Interviewer: The target is nucleoid-associated protein HLPCO_001609: MNPQMLRKLQKMQKDMAKAQKELDESVFEATAGGGMVKVEVKGNREILSLDIDKDAIDPEDKDILQDTILAAINDAMRQIEEASSDVMGSFTGGMGMPGLF

The starting nanobody is: EVQLVESGGGLVKPGGSLRLSCAASGFFLLLYSMAWFRQAPGKEREFVSKIRTSGSTDYADSVKGRFTISRDNAKNSLYLQMNSLRAEDTAVYYCARSPRSNPDSVDIWGQGTLVTVSS

Here is the predicted structure of the unmutated complex.
Amino acid sequence: MNPQMLRKLQKMQKDMAKAQKELDESVFEATAGGGMVKVEVKGNREILSLDIDKDAIDPEDKDILQDTILAAINDAMRQIEEASSDVMGSFTGGMGMPGLF
Amino acid sequence: EVQLVESGGGLVKPGGSLRLSCAASGFFLLLYSMAWFRQAPGKEREFVSKIRTSGSTDYADSVKGRFTISRDNAKNSLYLQMNSLRAEDTAVYYCARSPRSNPDSVDIWGQGTLVTVSS
């Protein structure tokens, strides 16, 4: 392997590690129920916050609130998976970090 | 190496349209809240529009219905479509990135692109 190829491979590994860290630390937000529920989830899947609108809290409609919370959480998780695929896909496609090649 | 570069500014007549672009390098734009701000001569820099990681958007009241923020993750670029332009839209427009820990602040600014709305 020539020296130029080795430097490119080492740079790619370093950039992938940086991109994974940035993904893990990024915050993804989702809402459901017309904004009644909002969640924030880190790319490493740690749920940072759950905000429930006071008007969404009705003891007679527990199941609706539960479904709304699940929808918001699952939407955030789907966003993270899509972002992970996009970020890591740029390295498998040979593009690397934007603007660095 | 983290950089935002705006383009697409120019002279346009009232009622006209312009599309601003912002090319991001050194980071993945999709992982950050991104925004446009503007600064008219002699005035403070003001918020125009924001797009969050979710794709949800906000607009200043003065531009709502006329401006559309968007992004293209494959091109790592942010856009502002400006329609029905008015003289009061004349300003230098800045692309901005929010830090991951505080999406209401700005940690990276572009150099700006000038939009002049004049007959």

How does it sit?

Designer: Every structure and outcome here is computed, with no binding measurements behind it. Numbering runs sequentially along each chain. In CDR1, the binder's F28, L30 and L31 rest against the target's helices, while G26 meets a loop. CDR2 lies by a strand, where R52 forms a salt bridge with target E29. In CDR3, R100 pairs with target E25.

Interviewer: Binder S54, in CDR2, rests against target E29. What does S54G do?

Designer: It ranks better and becomes the running best. Glycine only grazes target Q79, but binder T53 gains contact with target F28. Removing the side chain may let the loop settle against the strand.

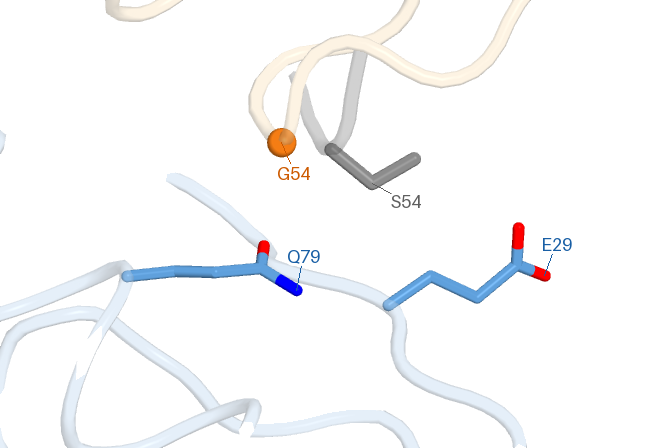
S54G near target E29 and Q79, with the old side chain gray, the new one orange and target residues blue. Throughout, dashed lines are the polar contacts of just the one model drawn; the description keeps to bonds found in a majority of the models.

Interviewer: What about F27I, T53S and G54S together? Binder F27 brushes target E22, M97 and P98, G54 brushes Q79, and T53 touches target F28 and hydrogen-bonds to the V27 backbone.

Designer: That variant ranks far worse, with no reliable placement. It undoes the helpful glycine, but the blame cannot be assigned to one substitution.

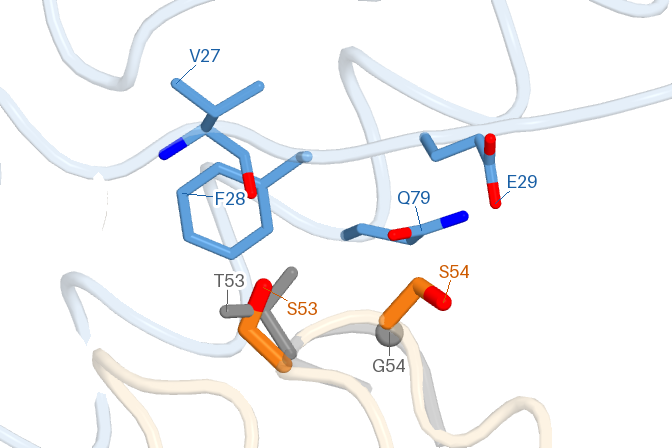
T53S and G54S, overlaid on the earlier pose, with target V27, F28, E29 and Q79.

Interviewer: Binder G26 shares a backbone hydrogen bond with target P98. And G26D?

Designer: The ranking is about the same, so glycine stays. The bond survives, probably because it needs no particular side chain, and binder S25 picks up target L100.

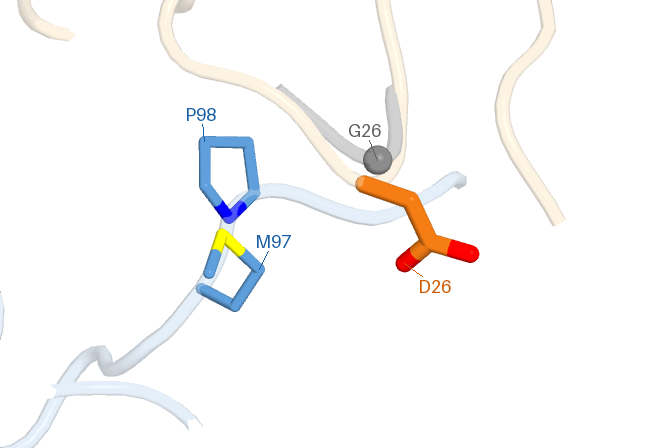
G26D beside target M97 and P98.

Interviewer: Binder F28 lies among target A19, V87, S90, F91, M97 and P98. How does F28Y fare?

Designer: It ranks worse. Tyrosine keeps only A19 and M97, and binder L31 loses its packing against target S26. The added hydroxyl probably suits this largely nonpolar patch poorly.

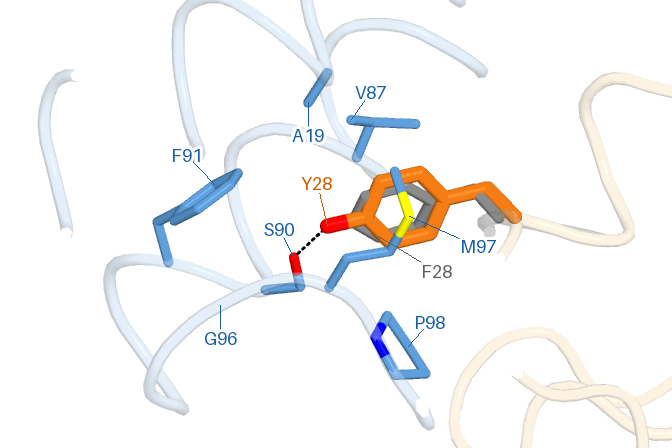
F28Y among target A19, V87, F91, M97 and P98.

Interviewer: Binder L31 nestles against target E22, L23 and V87, its backbone bonded to S26. What happens with L31F?

Designer: It ranks far worse, and no dependable pose emerges. Phenylalanine is also hydrophobic, so the likely problem is fitting a rigid ring into that space.

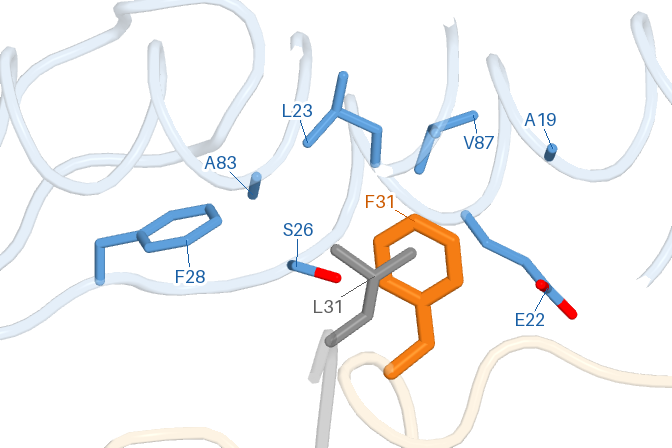
L31F with target E22, L23, S26 and V87.

Interviewer: And Y32H, where the binder's tyrosine just skims target E22?

Designer: That ranks about level and is not kept. Histidine makes no lasting contact, but there was apparently little to lose.

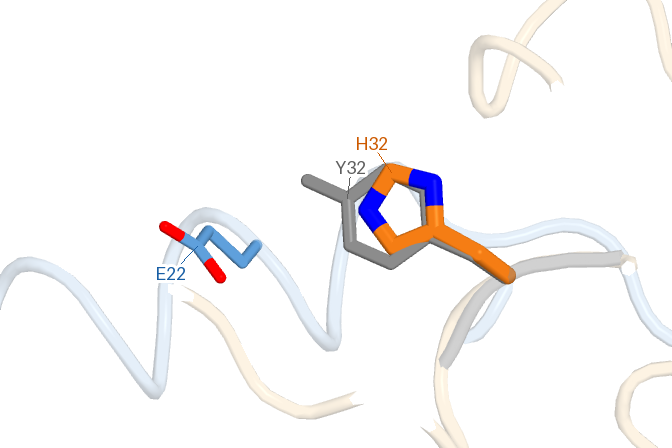
Y32H near target E22.

Interviewer: T53H replaces the threonine that meets target F28 and the V27 backbone. What follows?

Designer: The variant ranks far worse and cannot be placed with confidence. Histidine may be too large to sit so close to the strand and reproduce threonine's hydrogen bond.

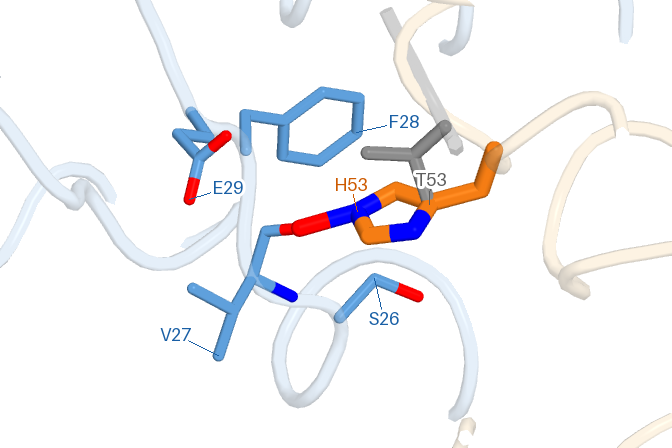
T53H beside target S26, V27, F28 and E29.

Interviewer: Now G26D, L30F and P99I together. Binder G26 bonds to target P98, L30 touches A83 and D86, and P99, in CDR3, has no consistent partner.

Designer: This ranks better, and all three enter the running best. D26 keeps its bond and adds a salt bridge to target K18, F30 extends to V87, and I99 meets V27. Binder F28 and Y32 gain hydrogen bonds to target E22, while L31 and R100 lose some packing. Added hydrophobic contact may help, though this variant cannot separate the contributions.

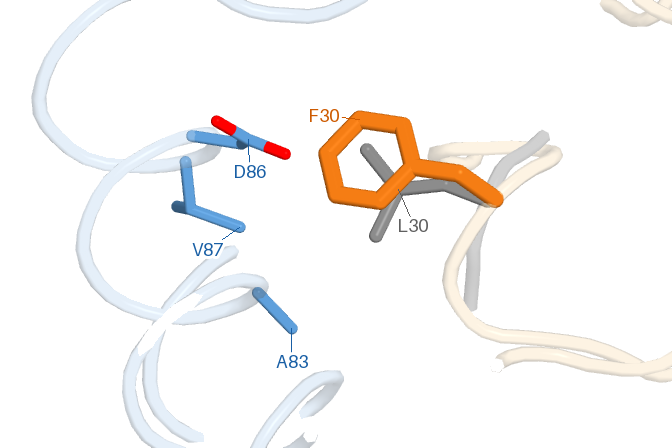
L30F against target A83, D86 and V87.

Interviewer: Binder Y32 now touches and hydrogen-bonds to target E22. What does Y32S do?

Designer: The ranking hardly moves, and tyrosine stays. Serine has no stable contact, which suggests that the bond adds little.

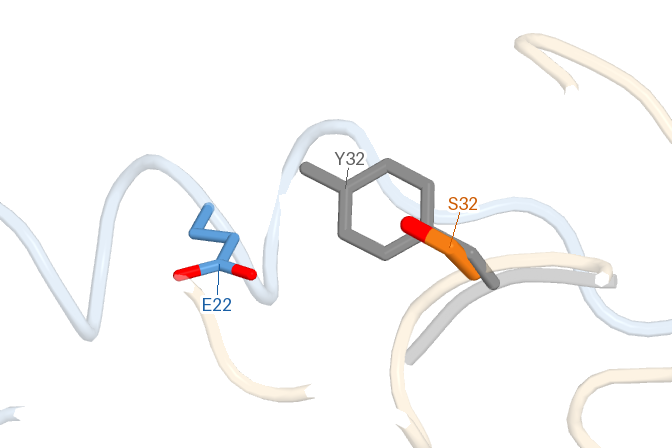
Y32S near target E22.

Interviewer: Consider D26N, F30W and L31D. Binder D26 holds target K18 and P98, F30 covers A83, D86 and V87, and L31 meets E22, L23, S26 and V87.

Designer: Together they rank far worse, leaving no credible pose. Aspartate among nonpolar side chains and beside target E22 is a plausible cause, but the other substitutions could contribute.

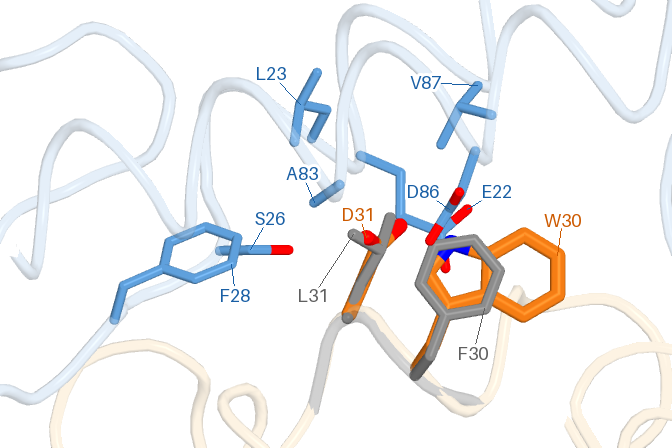
L31D and F30W, overlaid on the earlier pose, with target E22, L23, A83, D86 and V87.

Interviewer: What of L31Y, R52K and I99L? Binder L31 occupies that same site, R52 pairs with target E29, and I99 touches V27.

Designer: This variant ranks far worse. The binder shifts: Y31 merely grazes target M88, K52 and L99 find no steady partners, and D26 loses target K18 and P98. Trouble with a ring at binder position 31 would echo L31F, although it is not isolated here.

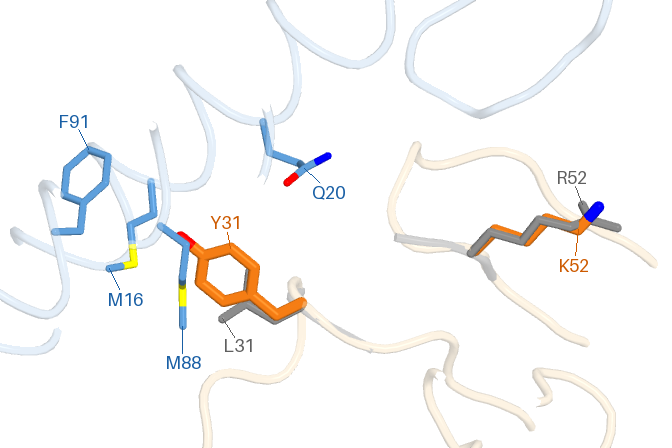
L31Y and R52K, with the old binder overlaid on the new pose, near target M16, Q20, M88 and F91.

Interviewer: And F27R, F30W and G54S? Binder F27 skims target E22, M97 and P98, F30 lies on A83, D86 and V87, and G54 skims Q79.

Designer: They rank far worse, with no trustworthy pose to explain why. Tryptophan may be too bulky, but it never appears alone, and the favorable glycine is also lost.

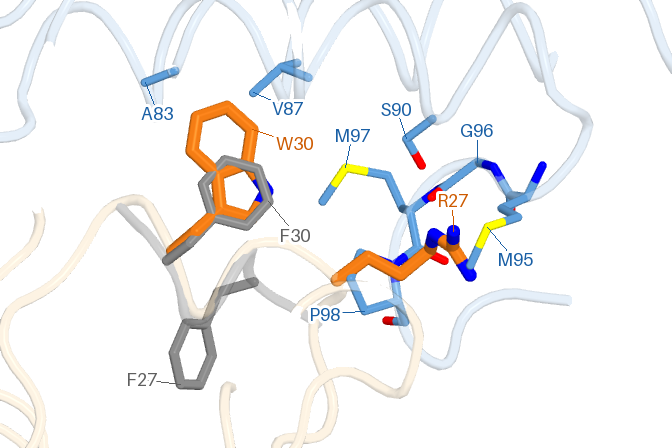
F30W and F27R, overlaid on the earlier pose, with target A83, V87, M97 and P98.

Interviewer: How about Y32N, replacing the tyrosine bonded to target E22?

Designer: It ranks much the same and is not carried forward. Asparagine loses the contact, again suggesting that this position matters little.

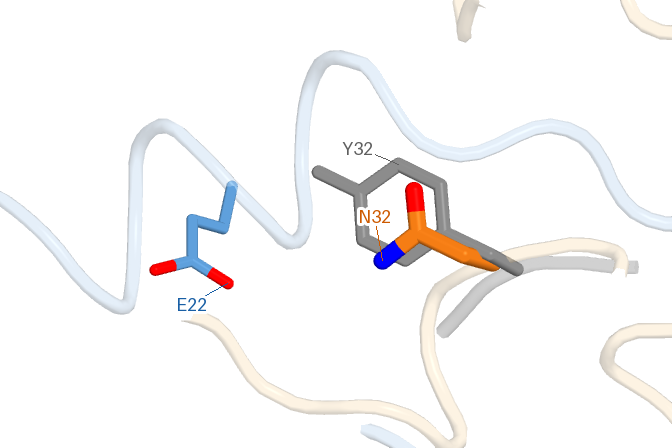
Y32N near target E22.

Interviewer: Binder I99 rests on target V27. What does I99P do?

Designer: The ranking is far worse, and the placement becomes uncertain. Isoleucine therefore matters in this design, perhaps through packing or loop shape. Earlier designs held a pose with proline, so the effect seems to depend on the accompanying substitutions.

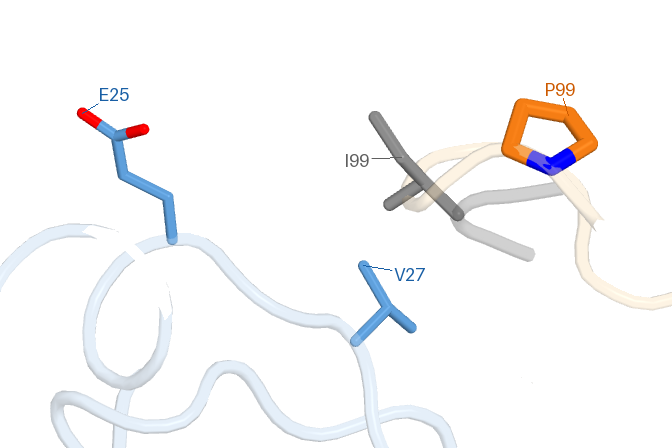
I99P beside target E25 and V27.

Interviewer: And F30Y, where the binder's ring covers target A83, D86 and V87?

Designer: It roughly ties, so phenylalanine stays. Tyrosine gives up A83 but hydrogen-bonds to the V87 backbone, possibly an even trade.

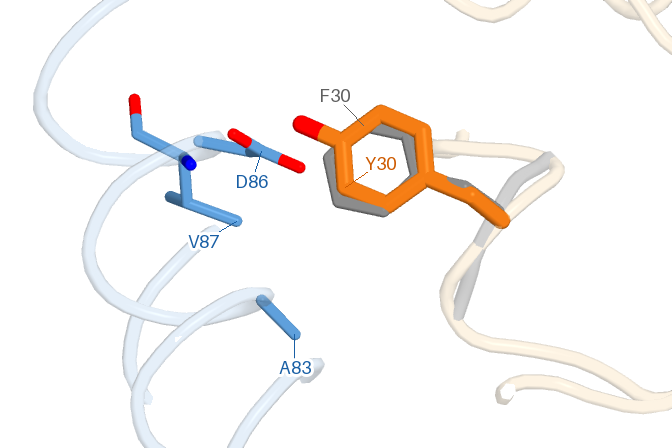
F30Y against target A83, D86 and V87.

Interviewer: Binder F28 contacts target A19, E22, V87, S90, F91, M97 and P98. What happens with F28I?

Designer: It ranks better and is kept. Isoleucine retains A19, E22 and M97, including the backbone bond to E22. Binder D26 loses its bond to target P98, and Y32 its packing on E22. These losses don't explain the gain, though a smaller nonpolar side chain may fit more easily.

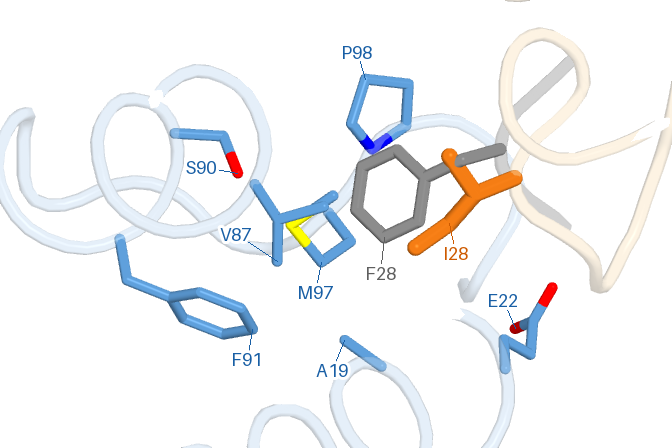
F28I among target A19, E22, V87, F91, M97 and P98.

Interviewer: Which design is best overall?

Designer: The one carrying G26D, F28I, L30F, S54G and P99I: EVQLVESGGGLVKPGGSLRLSCAASDFILFLYSMAWFRQAPGKEREFVSKIRTGGSTDYADSVKGRFTISRDNAKNSLYLQMNSLRAEDTAVYYCARSIRSNPDSVDIWGQGTLVTVSS

It ranks far better than the start, and its interface is predicted with moderate confidence. Binder D26 now makes backbone hydrogen bonds with target K18 and G99. In CDR3, R100 takes over from I99 against target V27 and pairs with E40, while S101 bonds to E29.

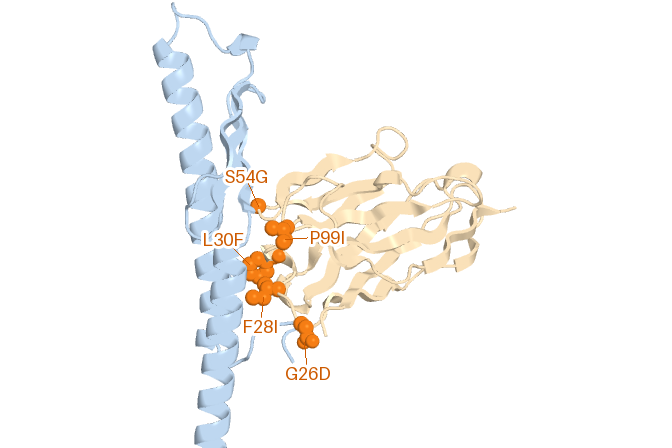
The final complex, with the target pale blue, the binder pale orange and side chains that differ from the start as orange spheres.

Interviewer: What does this target want from a binder?

Designer: The predictions favor a hydrophobic CDR1 against the helices: isoleucine at binder position 28, phenylalanine or tyrosine at 30, and leucine at 31. Along the strand, they favor the binder's small, hydrogen-bonding T53 beside G54, with R52 and R100 facing target glutamates. Binder I99 is worth keeping, although its final role is unclear, while position 32 tolerates several polar side chains. The predictions argue against tyrosine at binder position 28, histidine at 53, and rings or, less certainly, a negative charge at 31.